Substitutions in a nanobody against a GIY-YIG domain-containing protein

The surface this nanobody covers on its target, a GIY-YIG domain-containing protein, spans beta strands, neighbouring helices and loops, and mixes hydrophobic side chains with charged ones. All structures and outcomes here are computed predictions, and none has been tested experimentally.

Target sequence: MNYVYILKCEDETLYTGWTNDLEKRFKAHKEGKGAKYTRGRGPLELVYFEEYEEKSLALKREYEIKKMKRADKLKLIEKKK

Starting binder sequence: QLQLVESGGGLVQAGGSMRLSCAASGTSTNYVVGWHRQAPGKQRELVARIMLDAPRYDDSVKGRFTISRDNTKNTVYLQMNSLKVEDTAVYYCAAYRKRYSGGGPKETQYWGQGTQVTVSS

Structure prediction before any mutation:
């Protein structure tokens, strides 16, 4: 299973990523072992994810979300149930 | 298919505390799990939800209620403190997932049967 996710950093910046194991990936981010961008920017909050059966669709979506303006990313986060 | 069973409801005096449990028949970590409540004559409303270990709360319960997850037991909890008469309702556990594939998105939502919480003055 493939996940596209958004983390909110302590400084309110938004990081978009992809993983095949969301729980493991989020733990790595919290421990400072995730990505260069998120290191030292904790505490981190998982604020959004999407689940994809196909890796190619997840990677395409990750790219789309990364290119979004902050306001559009916030709209995604606010629409979640 | 995921089955959800709520427990822990009952009668409690105002100002008291109660913990609800939502036991899932399998892993629920890839679901957004929430507690909803429905008072007599009112619409069902989201009270709290948890995504992995990231909680969110309705403003009416912030600071009083805490949602948490124990993945080893496939169980989500709602700790309710400083209970008020207006918290009286049937509390429902729900699990929600939206999964995308080549055939488009598929939304899946499961509901428990509910547990009554009655707060007396």
């Amino acid at each position: 299973m493939n996940y596209v996710y958004i983390l909110k950093c302590e400084d309110e910046t938004l990081y978009t990523g992809w993983t095949n194991d969301l729980e493991k990936r989020f733990k790595a981010h919290k421990e400072g072992k995730g990505a260069k961008y998120t290191r030292g920017r904790g505490p981190l909050e998982l604020v959004y994810f999407e689940e994809y059966e196909e890796k190619s669709l997840a990677l395409k979506r990750e790219y789309e979300i990364k290119k979004m303006k902050r306001a559009d990313k916030l709209k995604l986060i606010e629409k979640k149930k | 298919q995921l089955q959800l069973v709520e427990s822990g409801g009952g009668l409690v005096q105002a100002g008291g505390s109660m913990r609800l449990s939502c036991a899932a028949s399998g892993t629920s970590t890839n679901y957004v799990v929430g507690w909803h409540r429905q008072a007599p004559g009112k619409q069902r409303e989201l009270v709290a939800r948890i995504m992995l270990d990231a909680p969110r709360y309705d403003d009416s319960v912030k600071g009083r209620f805490t949602i948490s997850r124990d993945n080893t037991k496939n169980t989500v909890y709602l700790q309710m403190n400083s209970l008020k008469v207006e918290d009286t309702a049937v509390y429902y556990c729900a699990a929600y997932r939206k999964r995308y594939s080549g055939g488009g998105p598929k939304e899946t939502q499961y509901w428990g049967q509910g547990t009554q919480v009655t707060v007396s003055s």

Residues are numbered sequentially along each chain, without an antibody numbering scheme. Every substitution is in the binder, whose three variable loops are CDR1, CDR2 and CDR3. Each mutant is built from, and compared with, the template, meaning the best design so far.

Could lysine in place of Arg97 cost the binder some of its grip on the target?

Prediction: Yes, the modelled grip loosens. In the template, Arg97 of CDR3 lies against target Glu51, while the mutant cannot be placed reliably on the target. Lysine keeps the positive charge, so arginine's longer reach or its broad guanidinium group may be what matters. Arg97 stays.

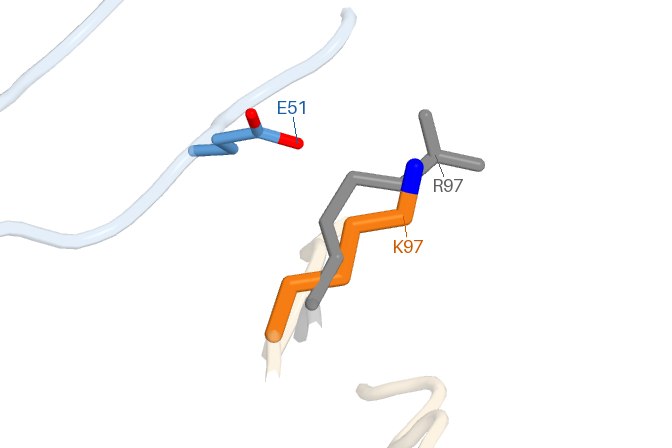
Lysine in place of Arg97 near target Glu51, with the old side chain gray, the new one orange and the target residue blue. Dashes in these pictures mark polar contacts in a single prediction; the description keeps to bonds found in a majority of the models.

Is tyrosine in place of Ser101 likely to strengthen binding?

Prediction: Yes, likely. Both side chains rest against target Glu53, so the local contacts of this CDR3 position do not explain the gain. Elsewhere, binder Tyr31 picks up target Tyr3, Leu22 and Phe49, while binder Leu52 leaves target Leu22 and binder Arg99 leaves target Glu53. The benefit may be indirect. Tyr101 joins the template.

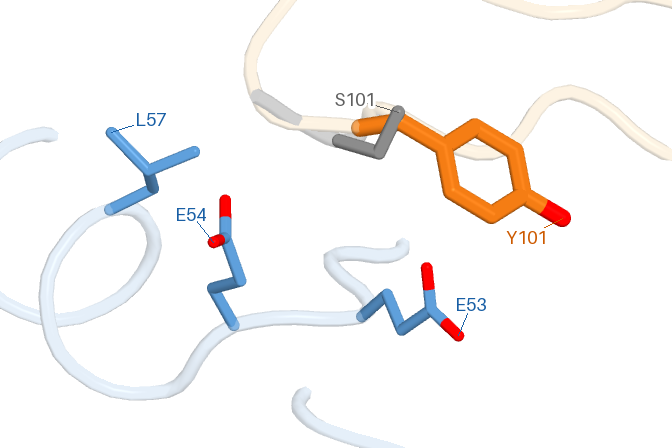
Tyrosine in place of Ser101, with target Glu53, Glu54 and Leu57.

Do glutamate in place of Met51, histidine in place of Leu52 and histidine in place of Arg99 together rate as positive, negative or null for affinity?

Prediction: Strongly negative, most likely. In the template's CDR2, Met51 touches target Leu46, Val47, Phe49 and Lys80, and Leu52 touches target Glu23, Phe26 and Leu46. Arg99 of CDR3 forms a salt bridge with target Glu51. The mutant has no dependable binding position. Polar groups may suit the hydrophobic patch poorly, and mostly neutral histidine is a weak stand-in for arginine, but the effects cannot be separated. The template is unchanged.

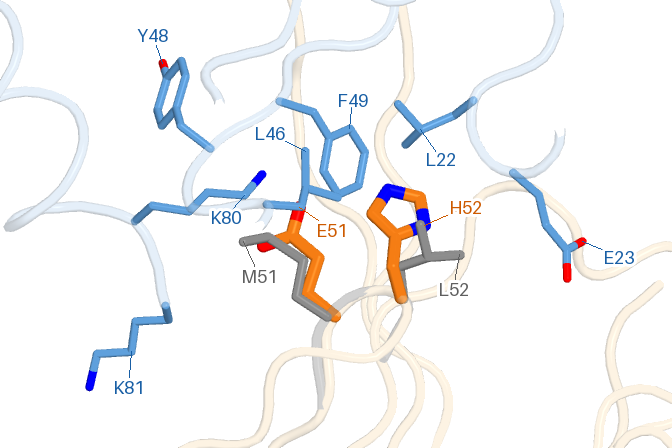
Glutamate in place of Met51 and histidine in place of Leu52, laid onto the template's pose near target Leu22, Glu23, Leu46 and Phe49.

Could aspartate in place of Leu52, phenylalanine in place of Arg99 and aspartate in place of Tyr100 cost the binder some of its grip?

Prediction: Yes, the grip is expected to loosen greatly. Besides Leu52's packing and Arg99's salt bridge, this puts Tyr100 of CDR3 at stake. It lies against target Glu50 and Tyr52 and pairs its backbone with that of target Glu51 and Glu53. No trustworthy arrangement emerges for the mutant, perhaps because two new negative charges face a surface already rich in glutamate. None of these substitutions is kept.

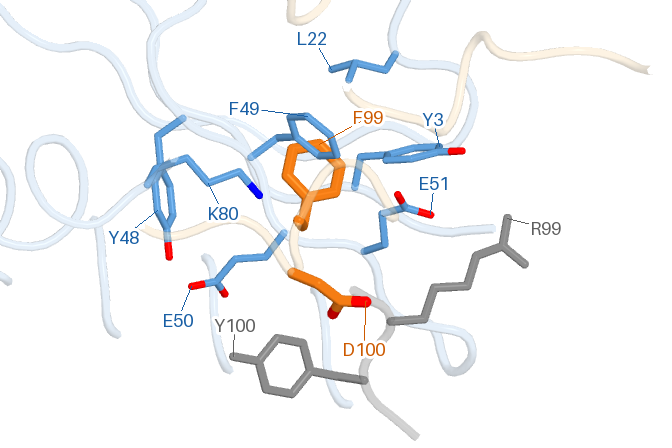
Phenylalanine in place of Arg99 and aspartate in place of Tyr100, laid onto the template's pose near target Phe49, Glu50 and Glu51.

Are serine in place of Arg49, asparagine in place of Tyr100 and arginine in place of Tyr101 likely to strengthen binding?

Prediction: No, they probably weaken it severely. In the template, Arg49 of CDR2 touches target Lys81, and the two CDR3 tyrosines cover target Glu50, Tyr52 and Glu53. Where the mutant sits is uncertain. Shortening the arginine and removing two rings could cost packing in both loops, though no single substitution can be blamed. The template stands.

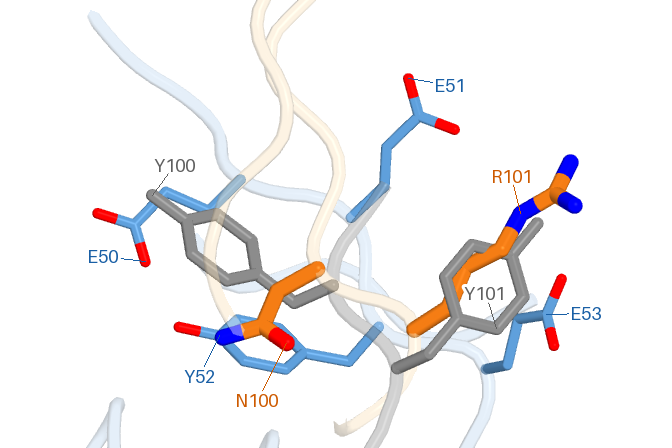
Asparagine in place of Tyr100 and arginine in place of Tyr101, with target Glu50, Glu51, Tyr52 and Glu53.

Are leucine in place of Tyr31 and valine in place of Leu52 positive, negative or null for affinity?

Prediction: Negative, most likely. In CDR1, Leu31 keeps target Tyr3 and Phe49 but trades Leu22 for Glu23. Binder Val52 keeps target Glu23 and Leu46 but trades Phe26 for Leu22, and binder Ala54 gains target Leu46. The smaller side chains still find partners, yet may fill the space less well. Neither is carried forward.

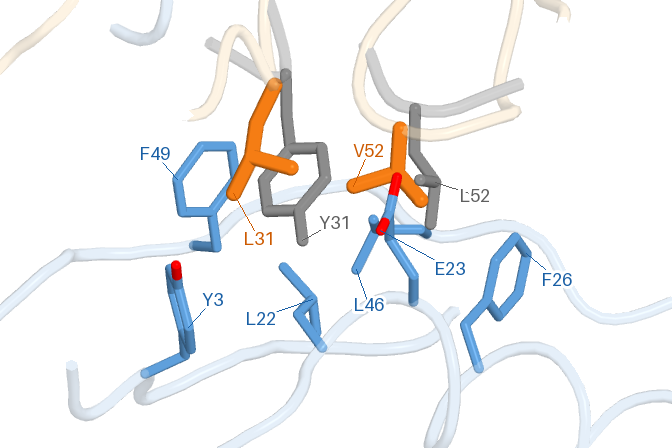
Leucine in place of Tyr31 and valine in place of Leu52, with target Tyr3, Leu22, Glu23, Phe26, Leu46 and Phe49.

Could arginine in place of Met51 and leucine in place of Gly102 cost the binder some of its grip?

Prediction: No, the computed grip tightens greatly. Where Met51 offers only packing, Arg51 hydrogen-bonds to the backbone of target Val47, Ile77, Lys79 and Lys81 while lying against Tyr48 and Phe49. Arginine can donate several hydrogen bonds, which plausibly suits the free carbonyls where the target's last helix ends. In CDR3, Leu102 settles against target Glu54 and Leu57, which glycine only grazes.

The binder also shifts. Its Thr29 meets target Glu23, its Asn30 bonds to target Tyr3, and its framework Leu46 meets target Lys80, while its Tyr31 leaves target Tyr3, Leu22 and Phe49. This mutant alone cannot divide the credit, and both substitutions enter the template.

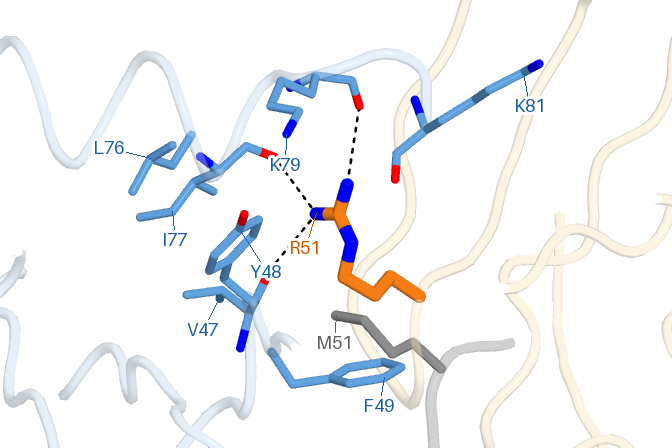
Arginine in place of Met51, with target Val47, Tyr48, Phe49, Ile77, Lys79 and Lys81.

Are phenylalanine in place of Arg49 and leucine in place of Pro55 likely to strengthen binding?

Prediction: No, they probably weaken it greatly. Binder Arg49 now hydrogen-bonds to the backbone of target Ile77 and Lys79. Phenylalanine cannot do this and keeps only the contact with target Lys80. Pro55 of CDR2 brushes target Glu45, whereas leucine finds no lasting partner. The binder moves, and its Arg51 loses the bonds to target Val47 and Ile77. The lost bonds are a plausible cause, although removing proline may also unsettle the loop. Both substitutions are dropped.

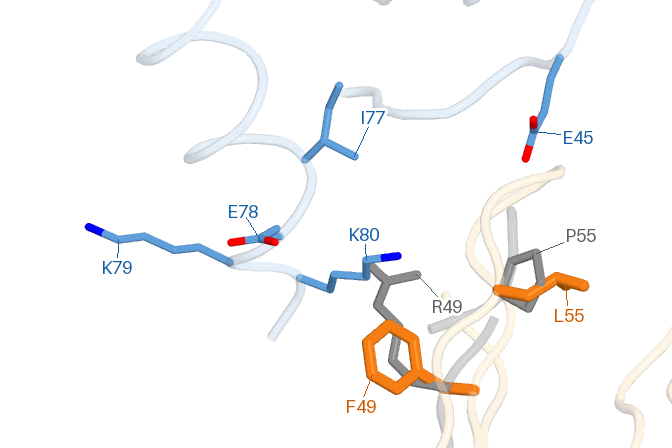
Phenylalanine in place of Arg49 and leucine in place of Pro55, with target Glu45, Ile77, Lys79 and Lys80.

Do isoleucine in place of Ser28, tyrosine in place of Leu52 and isoleucine in place of Arg99 rate as positive, negative or null for affinity?

Prediction: Positive, most likely. Binder Tyr52 retains leucine's contacts with target Leu22, Leu46 and Phe49 and adds Glu23 and Phe26, as binder Thr29 draws back from Glu23. Ile99 touches target Met1 and Glu51 just as arginine does, and position 28 in CDR1 has no consistent contact either way. Broader coverage by the tyrosine ring may explain the gain, but it is not tested alone. All three pass into the template.

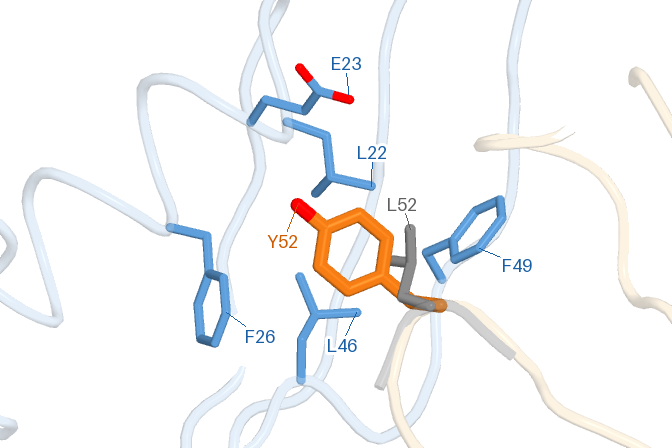
Tyrosine in place of Leu52, with target Leu22, Glu23, Phe26, Leu46 and Phe49.

Could lysine in place of Thr29 and phenylalanine in place of Tyr96 cost the binder some of its grip?

Prediction: No, the modelled grip stays about as before. Lys29 of CDR1 forms a salt bridge with target Glu23, which threonine hardly reaches, and Phe96 of CDR3 preserves the contact with target Lys81. Binder Asn30, however, loses target Tyr3 and Glu51. The gain and losses may cancel, and the template is retained.

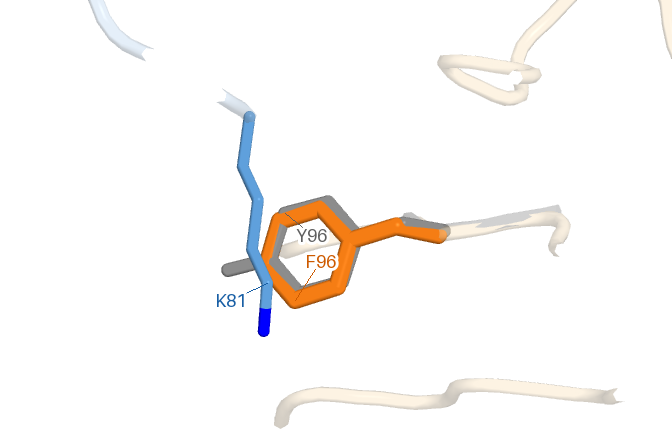
Phenylalanine in place of Tyr96, with target Lys81.

Are valine in place of Thr29 and glycine in place of Asn30 likely to strengthen binding?

Prediction: No, they are probably neutral. Val29 nestles against target Leu22 and Glu23, but Gly30 gives up asparagine's hydrogen bond to target Tyr3 and most of its contact with Glu51. Hydrogen bonds elsewhere rearrange: binder Tyr52 gains one to target Glu23, for example, while binder Arg51 loses its bond to target Val47. The exchange appears even, and neither substitution is adopted.

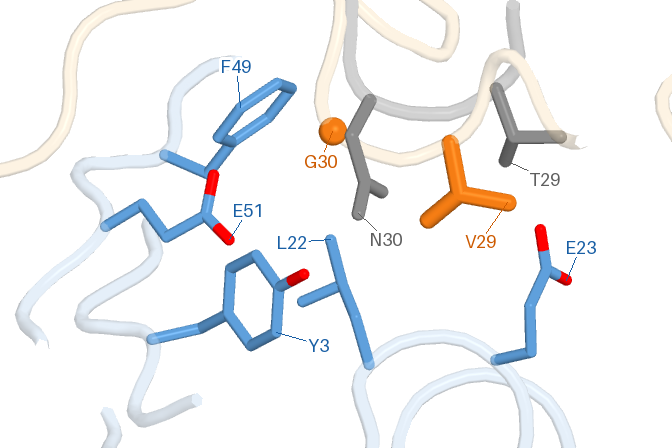
Valine in place of Thr29 and glycine in place of Asn30, with target Tyr3, Leu22, Glu23, Phe49 and Glu51.

Is methionine in place of Arg51 positive, negative or null for affinity?

Prediction: Negative, most likely. Methionine lies along the target strand from Leu46 to Phe49 but makes none of arginine's bonds to the target backbone. Other contacts come and go, and a new salt bridge from binder Asp53 to target Lys30 apparently does not make up the difference. This single reversal suggests that arginine contributes in its own right, probably through its hydrogen bonds. Arg51 stays.

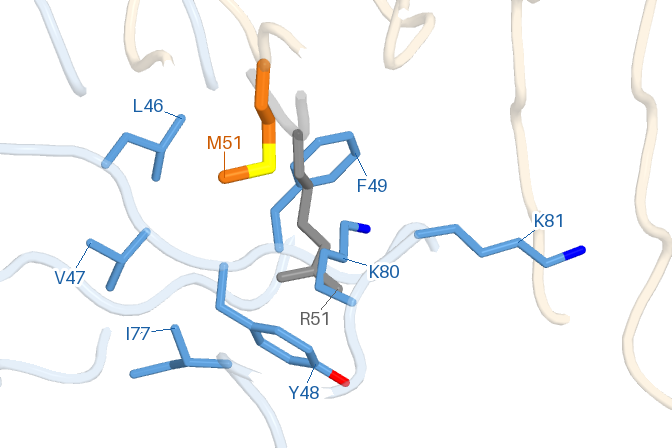
Methionine in place of Arg51, with target Leu46, Val47, Tyr48, Phe49 and Ile77.

Could phenylalanine in place of Arg51 cost the binder some of its grip?

Prediction: Yes, the predicted grip loosens sharply. The ring meets target Leu22 and Phe49, and arginine's hydrogen bonds disappear. The binder shifts, gaining some contacts but pulling its Asn30 off target Tyr3 and Glu51 and its Val32 off target Lys81. A rigid ring may be harder to accommodate here than flexible methionine. The template again keeps arginine.

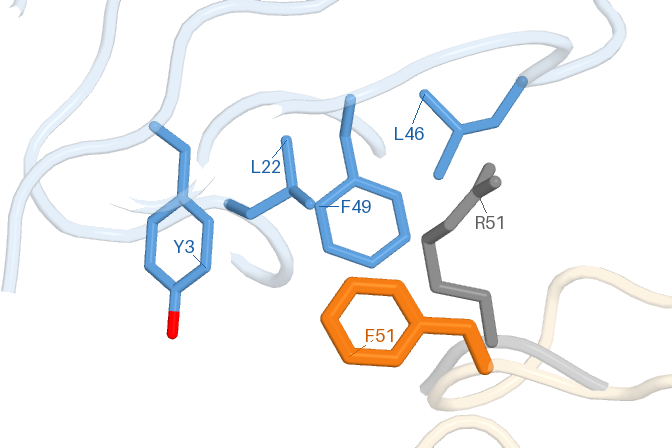
Phenylalanine in place of Arg51, with the old binder laid onto the new pose near target Tyr3, Leu22, Leu46 and Phe49.

Is tyrosine in place of Arg49 likely to strengthen binding?

Prediction: No, it probably weakens it a great deal. Tyrosine still bonds to the backbone of target Lys79 but loses the bond to Ile77 and the packing against Lys80. Binder Arg51 and Arg56 also lose their bonds to the backbone of target Val47 and Glu78, respectively. A lone hydroxyl seems unable to replace arginine in this network, so Arg49 remains.

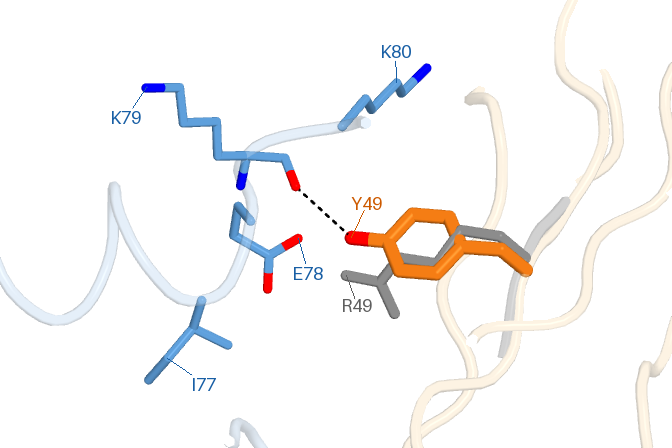
Tyrosine in place of Arg49, with target Ile77, Glu78, Lys79 and Lys80.

Does asparagine in place of Tyr101 rate as positive, negative or null for affinity?

Prediction: Null, most likely. Asparagine rests against target Glu53 as tyrosine does, and binder Ile99 now touches that residue too. Although tyrosine outperforms serine in the starting design, an aromatic ring seems unnecessary in this setting. The template keeps Tyr101.

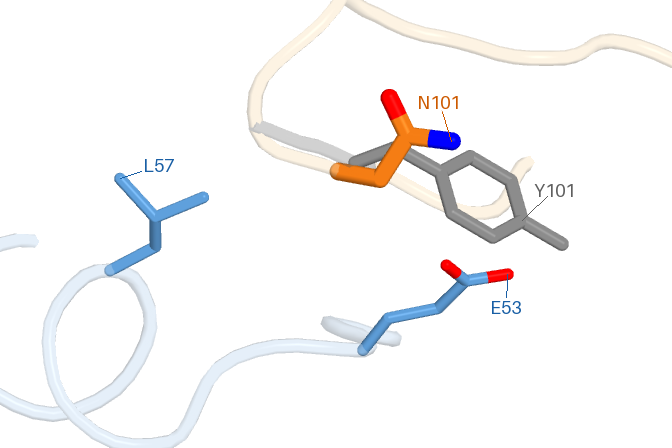
Asparagine in place of Tyr101, with target Glu53 and Leu57.

Could lysine in place of Arg49, tyrosine in place of Asp53 and lysine in place of Arg97 cost the binder some of its grip?

Prediction: Yes, a much looser grip is expected. Lys49 bonds to the backbone of target Lys79 and Lys80 but misses Ile77. Replacing Asp53 in CDR2 removes a negative charge near target Glu45, but also a bond to the backbone of target Leu46, and tyrosine finds no stable contact. Lys97 scarcely reaches target Glu51, arginine's salt-bridge partner. Binder Arg56 gains a salt bridge to target Glu45, while binder Arg51 loses its bond to target Val47. The losses may add up, and none of the three is kept.

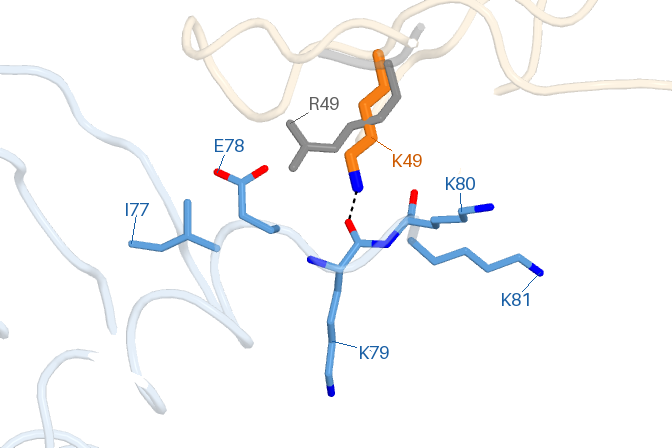
Lysine in place of Arg49, with target Ile77, Glu78, Lys79, Lys80 and Lys81.

The best design overall carries Ile28, Arg51, Tyr52, Ile99, Tyr101 and Leu102. It is predicted to bind far better than the starting design, and its interface is modelled with confidence.

Final binder sequence: QLQLVESGGGLVQAGGSMRLSCAASGTITNYVVGWHRQAPGKQRELVARIRYDAPRYDDSVKGRFTISRDNTKNTVYLQMNSLKVEDTAVYYCAAYRKIYYLGGPKETQYWGQGTQVTVSS

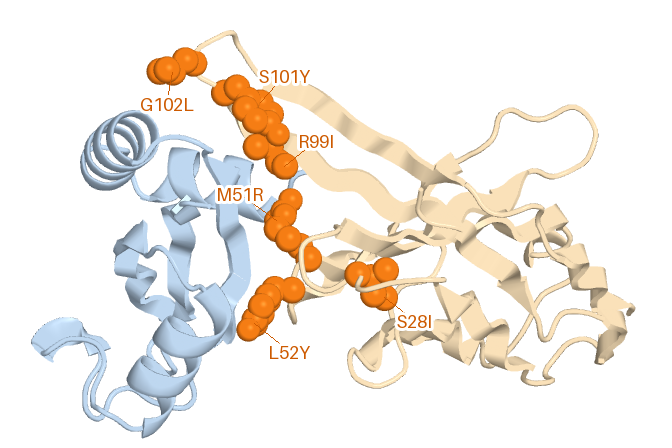
The whole final complex, with the target pale blue, the binder pale orange and the side chains that differ from the start as orange spheres.

What does this target want from a binder?

The predictions favor arginines at binder positions 49 and 51, where they hydrogen-bond to the backbone around the end of the target's last helix. They also favor arginine at 97, facing target Glu51, and keeping Tyr100, whose backbone pairs with the target's. A broad side chain such as tyrosine at 52 covers target Leu22, Phe26, Leu46 and Phe49, and leucine at 102 reaches target Leu57, though the evidence for positions 52, 100 and 102 comes only from combined substitutions. Binder positions 29, 30, 96 and 101 appear more tolerant, and 99 accepts isoleucine.

The predictions argue against aromatic rings at binder positions 49 and 51, methionine at 51, and treating lysine as equivalent to arginine at 97. They also disfavor the combinations that put acidic side chains at 51, 52 or 100, or that shrink 31 and 52 together.